Designing a minibinder for a YbaB/EbfC family protein

The target is the nucleoid-associated protein, YbaB/EbfC family, from Candidatus Woykebacteria.
Target sequence: MYDLKRKADAVKKELESEIIDVEVGGVKVRINGAQKIQKIEYSDSVDPNKLKDAINKALDESQKVAAKRMQGMMGGLSGLQDLLKG
Starting binder sequence: SSPADRAKAIMRVIVSDLMELVASGGENSEGIIKQIRSNAAELKSHAKKNYNKLPPLVKELVDLVLDLVDILLN

Here is the predicted structure of the unmutated complex.
Amino acid sequence: MYDLKRKADAVKKELESEIIDVEVGGVKVRINGAQKIQKIEYSDSVDPNKLKDAINKALDESQKVAAKRMQGMMGGLSGLQDLLKG
Amino acid sequence: SSPADRAKAIMRVIVSDLMELVASGGENSEGIIKQIRSNAAELKSHAKKNYNKLPPLVKELVDLVLDLVDILLN
């Protein structure tokens, strides 16, 4: 149990330092792997729908990065699943 | 069923969904993430209401599962 939490904490710290940049329709969003937006850049003429799309894309990409980083935790999650059956 | 049995049932769903999220690489994950968050909220409420009725091991498992959800999805 504590090994799994210790690994999860390490993954979170790695995700916090990982930077993902996305761009949609001239809107630039910088987000870390822990779903924290760092910066949004856009022009005064921005289409609000493009702003929404860029933010949603950034959140989606952050989630995918997080899921990939969690792959090393699959054995621990499986062990937890087995424990919860008993 | 007992409060412990219900807590375990909710946790089993959460862990199964976490494993599916990891296995999918985060693709098309909006629905499953929403389900995880909803079940985590229910687990938290259930554990708070029934705190003194839960065996120590079950309390530890609740804390671990909620910590995992918070770390990985929030």
């Amino acid at each position: 149990m504590y090994d799994l939490k210790r690994k999860a904490d390490a993954v979170k710290k790695e995700l916090e330092s990982e930077i993902i940049d996305v761009e949609v329709g001239g809107v630039k969003v910088r987000i870390n792997g822990a779903q924290k937006i760092q910066k949004i850049e856009y022009s005064d003429s921005v289409d609000p729908n493009k702003l929404k799309d860029a933010i949603n894309k950034a959140l989606d990409e952050s989630q995918k990065v997080a899921a990939k980083r969690m792959q090393g935790m699959m054995g621990g999650l499986s062990g937890l699943q087995d424990l919860l059956k008993g | 069923s007992s409060p412990a049995d219900r807590a375990k049932a909710i946790m089993r769903v959460i862990v199964s969904d976490l494993m599916e999220l990891v296995a999918s690489g985060g693709e098309n994950s909006e629905g499953i993430i929403k389900q995880i968050r909803s079940n985590a909220a229910e687990l938290k409420s259930h554990a708070k209401k029934n705190y003194n009725k839960l065996p120590p091991l079950v309390k530890e498992l609740v804390d671990l599962v909620l910590d995992l959800v918070d770390i990985l999805l929030n």
Every structure and every verdict on binding here comes from computation, not from a laboratory measurement.

1. What happens when the binder takes A23W, L57I, D67Q and I71W together? A23, in helix 1, lightly touches the target's M74, and L57, in helix 3, lightly touches the target's M1. The other two, also in helix 3, do more: D67 packs against the target's K5 and forms a salt bridge with it, while I71 lies against A8 and K12 and makes a backbone hydrogen bond to K12. Predicted binding is much weaker, and the starting design remains the working design. The model no longer places the binder dependably, so no new contacts can be read. Glutamine has no charge to offer K5, which may contribute, but four replacements at once leave the cause open.

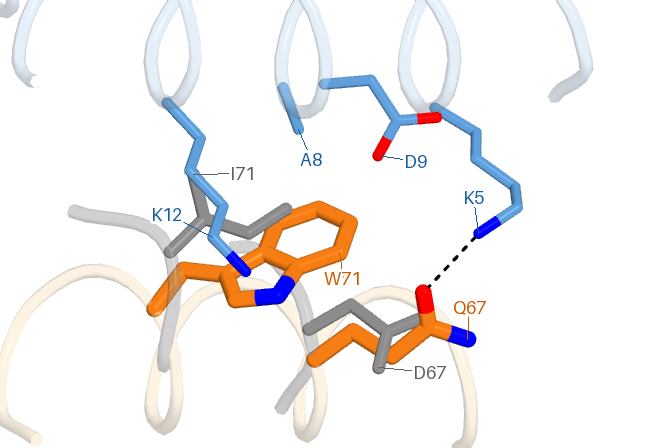
Close-up of I71W and D67Q, with the old side chains in gray, the new ones in orange and the target's K5, A8, D9 and K12 in blue. The close-ups each come from a single predicted structure, whose polar contacts are dashed; a bond that most other predictions lack is treated as absent in the text.

2. Can a larger, aromatic residue stand in for a leucine near the start of helix 3? The replacement is L61Y, and L61 packs against the target's M1 and L83. Predicted binding is essentially unchanged, so the working design stays as it is. Y61 keeps both contacts and adds L84, while L72 of the binder gains a backbone hydrogen bond to the target's Q63. Tyrosine's ring is probably nonpolar enough to replace leucine against these greasy neighbors, though the additional contacts bring no predicted benefit.

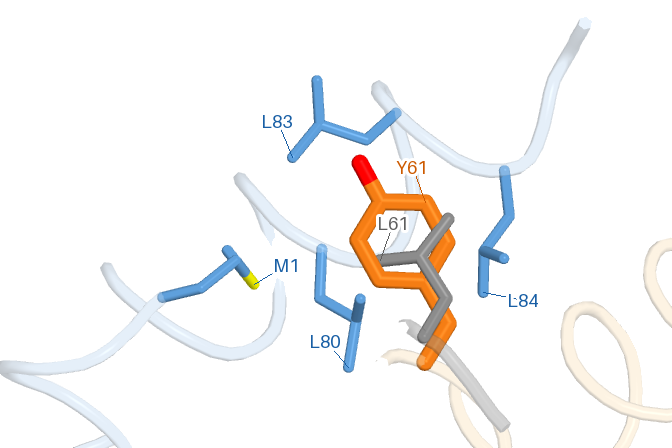
Close-up of L61Y with the target's M1, L80, L83 and L84.

3. What if the loop after helix 1 gains a negative charge through G26E? G26 has no side chain and only lightly touches the target's K64 and A67. A glutamate here would sit next to the binder's own E27, which already pairs with K64. Predicted binding is much weaker, and the replacement is not kept. The binder's placement becomes unreliable, so there is no trustworthy contact to report for E26. One possible reason is size: glutamate brings a sizeable side chain to a place where glycine has none.

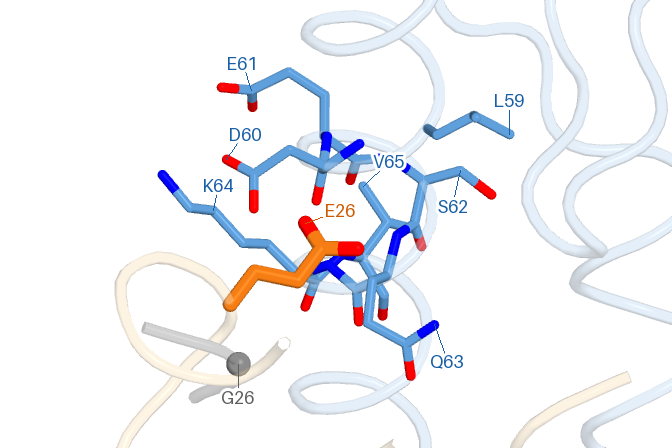
Close-up of G26E, laid onto the earlier design's pose, with the target's L59, D60, E61, S62, Q63, K64 and V65.

4. How does D67 fare when it alone is replaced, by tryptophan? In the working design this helix 3 residue packs on the target's K5 and holds a salt bridge with it. With D67W, predicted binding is much weaker, and D67 stays. The model finds no dependable arrangement for the complex. Since nothing else differs, the loss belongs to this replacement. Tryptophan is large and uncharged, so it cannot restore the salt bridge, which is a likely part of the problem.

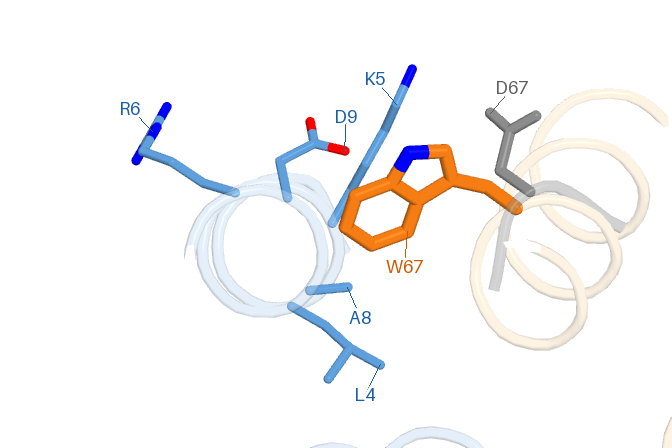
Close-up of D67W, laid onto the earlier design's pose, with the target's L4, K5, R6, A8 and D9.

5. Do modest changes of size do better when four are made together: M11Y, L18V, D67E and D70E? In helix 1, M11 packs on the target's L84 and L18 on its L77. In helix 3, D67 pairs with K5, and D70 lightly touches K12. Predicted binding is much weaker, and the working design is unchanged. Again the modelled complex is too uncertain for its contacts to be read. Both acidic replacements preserve the negative charge, so loss of charge is not an obvious explanation, and the design cannot show which of the four matters.

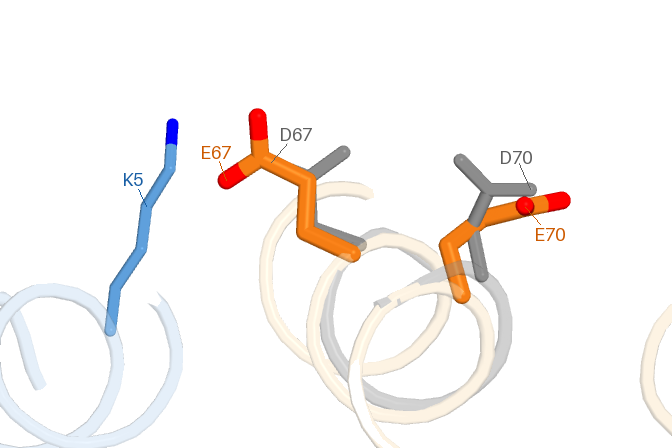
Close-up of D67E and D70E, laid onto the earlier design's pose, with the target's K5.

6. Can helix 3 accept a proline near its end? The replacement is D70P, at a residue that only lightly touches the target's K12. Predicted binding is weaker, though not drastically so, and D70 is retained. P70 has no lasting contact with the target. Elsewhere, the binder's L72 gains packing on L77, but E27 loses both its packing and its salt bridge with K64, and I33 loses its contact with Q63. Proline generally fits poorly within a helix, so a disturbed helix 3 is a reasonable suspicion.

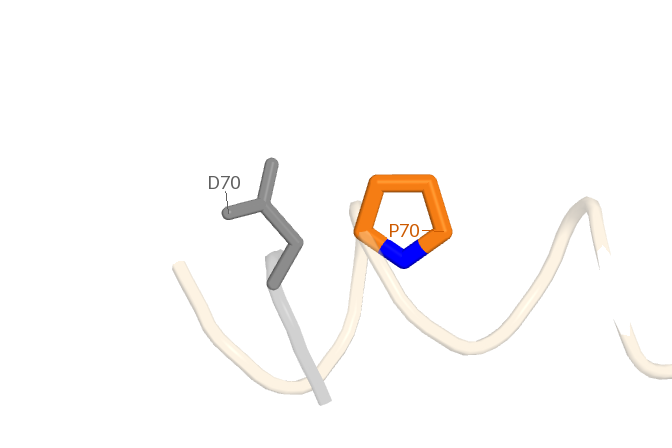
Close-up of D70P, with no target residue close enough to be drawn.

7. Is there room for a bigger ring at L68? This helix 3 leucine packs against the target's L4, and the replacement is L68W. Predicted binding is much weaker, so the leucine remains in the working design. The model gives no reliable placement, and whatever W68 might touch stays unknown. Tryptophan is nonpolar enough for such a spot but far bulkier than leucine, so size is the likelier difficulty.

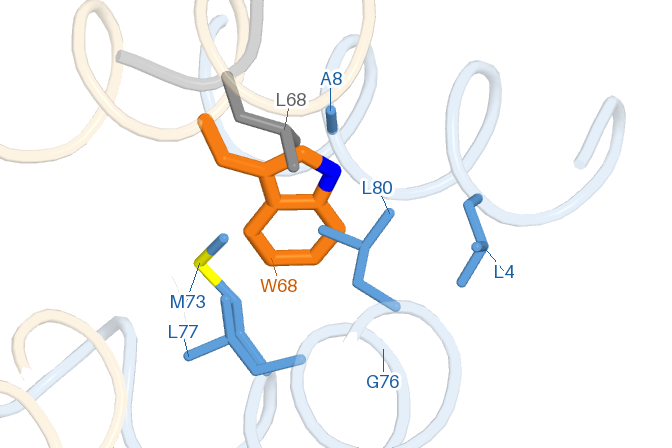
Close-up of L68W with the target's L4, A8, M73, G76, L77 and L80.

8. What if the binder's surface is made more polar in one place and less charged in others, with K8A, D67S, L68Q and L73R? K8, in helix 1, lightly touches the target's L84. In helix 3, D67 holds its salt bridge with K5, L68 packs on L4, and L73 lightly touches Q63. Predicted binding is much weaker, and none of the four is adopted. The complex is not modelled with confidence. Serine cannot replace the charge of D67, and glutamine is a polar substitute for a greasy leucine. Either could hurt, but their shares cannot be separated.

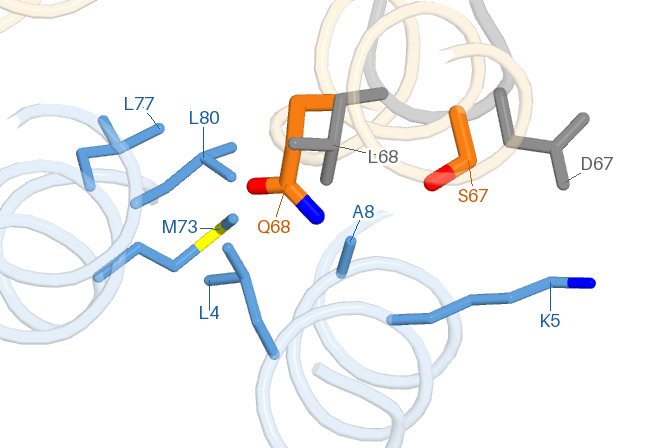
Close-up of L68Q and D67S, laid onto the earlier design's pose, with the target's L4, K5, A8, M73, L77 and L80.

9. How much does the interface tolerate when R12G, V22A, L68Y and I71F arrive together? In helix 1, the side chain of R12 hydrogen-bonds to the backbone of the target's L84 and packs on L84 and K85, while V22 packs on M70, Q71 and M74. In helix 3, L68 packs on L4, and I71 rests on A8 and K12 with a backbone hydrogen bond to K12. Predicted binding is much weaker, and the working design stands. No secure pose emerges. Glycine removes the arginine side chain and its hydrogen bond altogether, a plausible contribution, but not one this combined design can isolate.

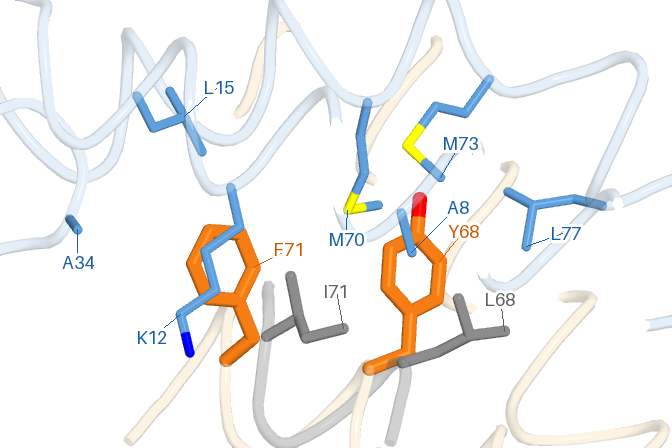
Close-up of L68Y and I71F with the target's A8, K12, L15, A34, M70, M73 and L77.

10. What if the charge at position 67 is reversed, with D67K? The aspartate packs on the target's K5 and forms a salt bridge with it, and a lysine would give up that attraction. Predicted binding is stronger, and K67 enters the working design. The new side chain forms a salt bridge with the target's D9 instead. Around it, V22 gains a backbone hydrogen bond to Q71, L64 packs on L4, and I71 packs on M70, while E27 loses its packing on K64 and L68 its packing on L4. The likely reason is opposite charge: lysine suits D9 as aspartate suited K5.

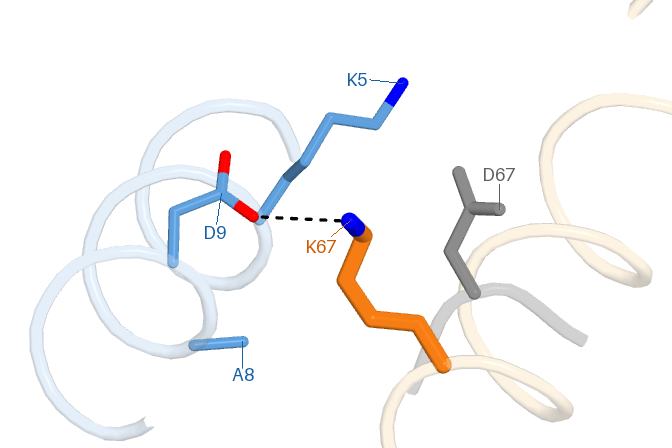
Close-up of D67K with the target's K5, A8 and D9.

11. Does it matter which of two equally greasy side chains sits at position 18? The replacement is L18I, in helix 1. In the current working design, L18 has no lasting contact with the target. Predicted binding is stronger, and I18 is carried forward. The isoleucine packs on the target's L77. Elsewhere, K67 gains packing on K5 and L68 on L77, while L72 loses its packing on A66. Leucine and isoleucine match in size and polarity, so the benefit probably comes from the different shape of the side chain, which here meets another nonpolar residue.

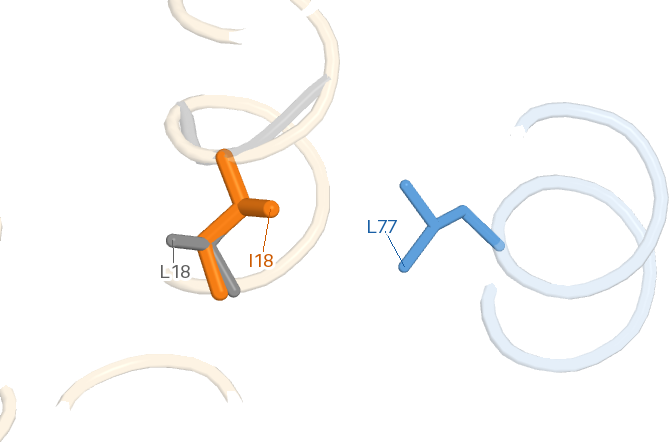
Close-up of L18I with the target's L77.

12. What does an added negative charge do in helix 2, at a position away from the target? The replacement is Q35E, and the binder's Q35 makes no lasting contact. Predicted binding is about the same, and the working design keeps its glutamine. E35 does not reach the target either. The only noted difference is that K67 no longer packs on K5. With no target residue beside it, the new charge probably has little to help or harm.

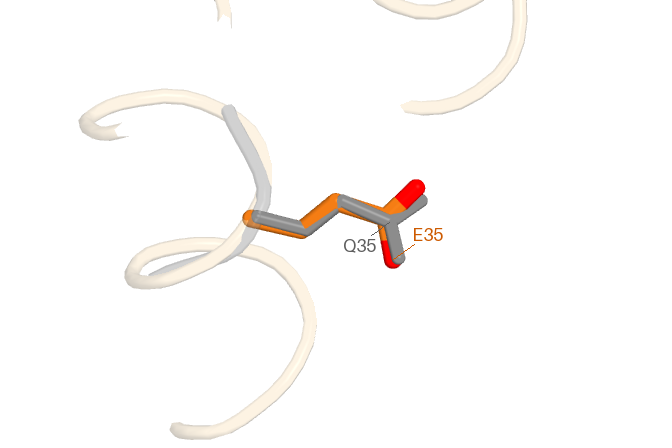
Close-up of Q35E, with no target residue close enough to be drawn.

13. Can four positions change at once, as I18M, E27V, L64F and L73N? I18 packs on the target's L77. E27, in the loop after helix 1, has a salt bridge with K64. In helix 3, L64 packs on M1, L4, K5 and L80, and L73 lightly touches the target's Q35. Predicted binding is much weaker, and the working design is left alone. The model cannot settle how the two proteins meet. Valine has no charge with which to hold K64, which may be one cost, but the other three replacements may be just as responsible.

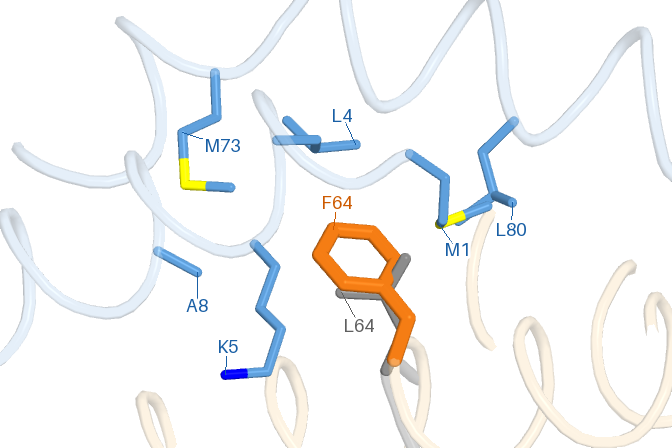
Close-up of L64F with the target's M1, L4, K5, A8, M73 and L80.

14. What does trimming a leucine at the edge of the interface do? In L21V the residue belongs to helix 1 and lightly touches the target's Q63 and A67. Predicted binding is weaker, so L21 stays for now. V21 touches the same two residues, just as lightly. The losses appear elsewhere: V15 no longer packs on L84, K67 no longer packs on K5, and the side chain of N74 drops its hydrogen bond to the backbone of A34. Valine is smaller than leucine, but how that would lead to these distant losses is not evident from the contacts.

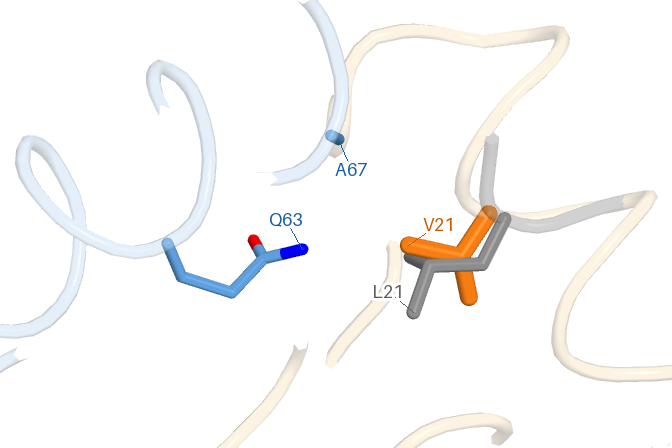
Close-up of L21V with the target's Q63 and A67.

15. Is a shorter nonpolar residue enough at position 11? M11, early in helix 1, packs on the target's L84, and the replacement is M11V. Predicted binding is much weaker, and the methionine is kept. The complex loses its dependable pose, so V11 has no contacts worth describing. Valine remains nonpolar but is shorter than methionine, and it may not fill the space against L84 as well.

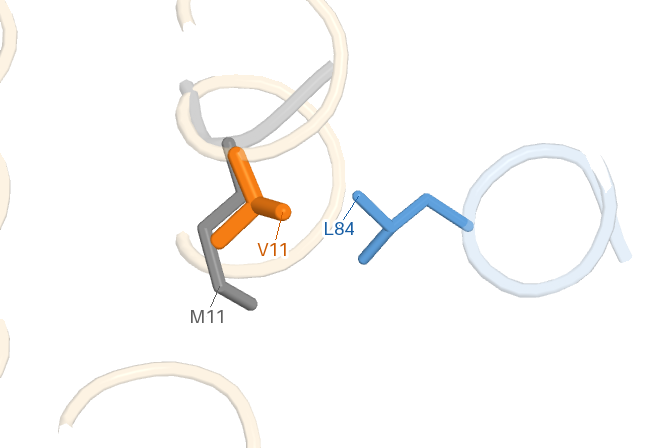
Close-up of M11V, laid onto the earlier design's pose, with the target's L84.

16. Does the exact shape of the side chain matter at position 33? I33, in helix 2, packs on the target's Q63, and I33L exchanges it for a residue of the same size and character. Predicted binding barely moves, and the working design keeps I33. L33 packs on Q63 just as before. Equal size and polarity probably make the two interchangeable here.

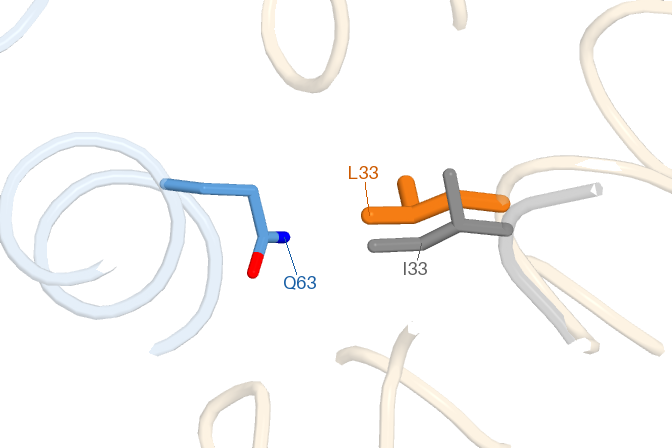
Close-up of I33L with the target's Q63.

17. Would a longer side chain at V22 gain by reaching more of the target? V22, near the end of helix 1, packs on M70, Q71 and M74 and has a backbone hydrogen bond to Q71. The replacement is V22M. Predicted binding is much weaker, and V22 stays. Yet M22 keeps all those contacts and adds M73 and L77, while R12 gains a backbone hydrogen bond to Q81 and V15 packs on L77. Against that, V15 loses L84, I18 loses L77 and M19 loses Q81. The larger methionine may crowd its neighbors, but the contacts do not fully account for so large a drop.

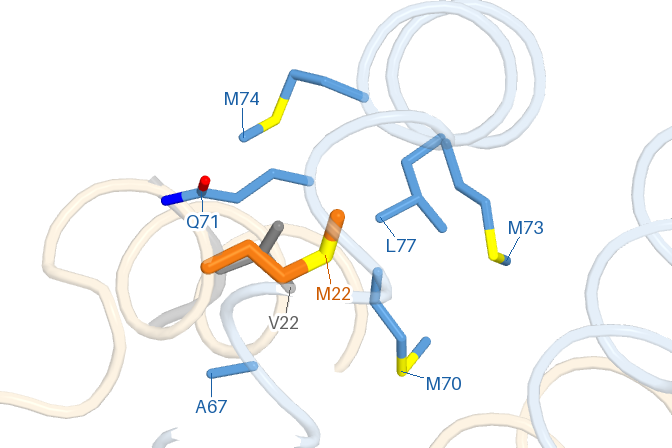
Close-up of V22M with the target's A67, M70, Q71, M73, M74 and L77.

18. Can a small polar side chain improve the glycine loop? G25 lightly touches the target's K64, A67, K68 and Q71, and the replacement is G25S. Predicted binding is weaker, and the glycine remains. This happens even though S25 packs on K68 and hydrogen-bonds to Q71, E27 packs on K64, and L72 packs on A66. K67 loses its packing on K5, and L68 loses its packing on L77. Serine is larger than glycine and may cost more room than its hydrogen bond repays, though the contacts alone do not settle it.

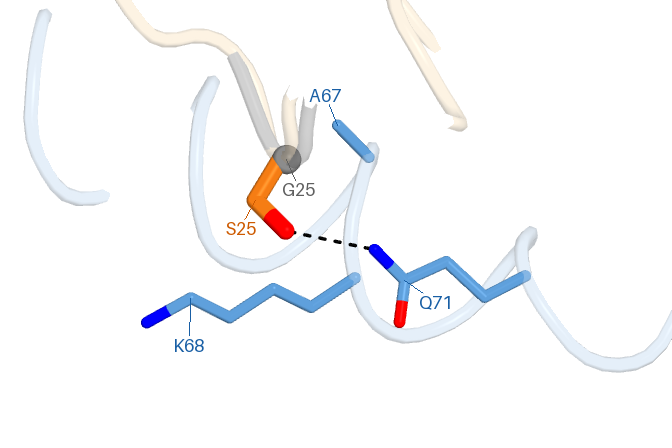
Close-up of G25S with the target's A67, K68 and Q71.

19. What if L21V and Q35E, both seen before on their own, are joined by I32T and L66F? L21 lightly touches the target's Q63 and A67. I32 and Q35, in helix 2, and L66, in helix 3, have no lasting contact. Predicted binding is stronger, and all four replacements enter the working design. V21 now lightly touches only A67, and the other three still do not reach the target. The gains lie elsewhere: E27 packs on K64, and K67 packs on A8 and D9. Alone, L21V weakens predicted binding and Q35E leaves it level, so the benefit must come from I32T, L66F or the combination. The contacts do not say which.

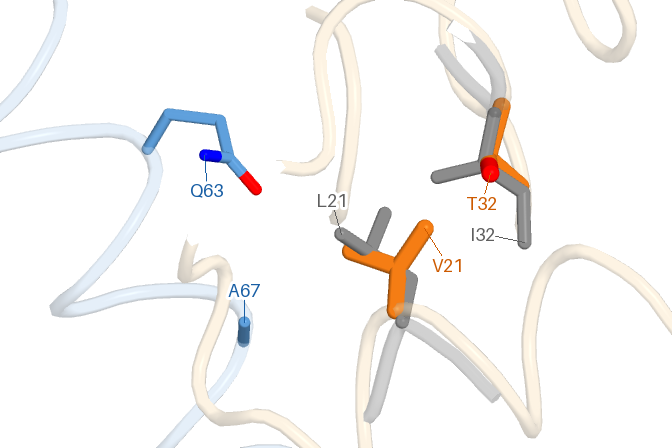
Close-up of L21V and I32T with the target's Q63 and A67.

The last working design is the best overall, with much stronger predicted binding than the starting design. It carries L18I, L21V, I32T, Q35E, L66F and D67K.
Final binder sequence: SSPADRAKAIMRVIVSDIMEVVASGGENSEGTIKEIRSNAAELKSHAKKNYNKLPPLVKELVDLVFKLVDILLN

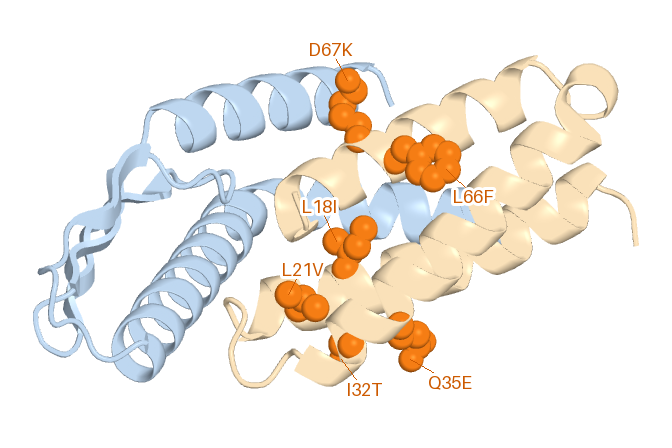
The whole final complex, with the target in pale blue, the binder in pale orange and the side chains that differ from the start as orange spheres.

What does this target want from a binder? The predictions favor two helices that present nonpolar side chains to its greasy surface, with a few charges placed opposite its own. In helix 1, M11, V15, I18, M19 and V22 meet the target's L77, L80, L84, M70 and M74, among others. In helix 3, L61, L64, L68, I71 and L72 cover M1, L4, A8, L77 and M70. V15, M19 and L72 are never replaced, so their importance is inferred from contacts alone.

Fit matters as much as greasiness. The predictions favor methionine over valine at 11, isoleucine over leucine at 18, valine over methionine at 22 and leucine over tryptophan at 68. Positions 61 and 33 are more forgiving: tyrosine serves about as well as leucine at the first, and leucine about as well as isoleucine at the second.

Among the charges, lysine at 67 is the clearest gain, pairing with the target's D9. Aspartate there can pair with K5 but is predicted to be weaker, and tryptophan is much worse. E27 pairs with K64, and in the final design D70 pairs with K12. Keeping an acid at both looks sensible, although E27 is replaced only in company, and proline at 70 may hurt through the helix rather than through lost charge. R12, whose side chain holds the backbone of L84, likewise is replaced only among other changes.

The predictions advise against side chains on the loop glycines, where both G25S and G26E weaken the modelled binding. They also suggest caution with extra contacts: V22M and G25S each gain some and still fare worse. Finally, positions away from the target are not irrelevant, since the last gain includes three replacements that never touch it, for reasons that remain unresolved.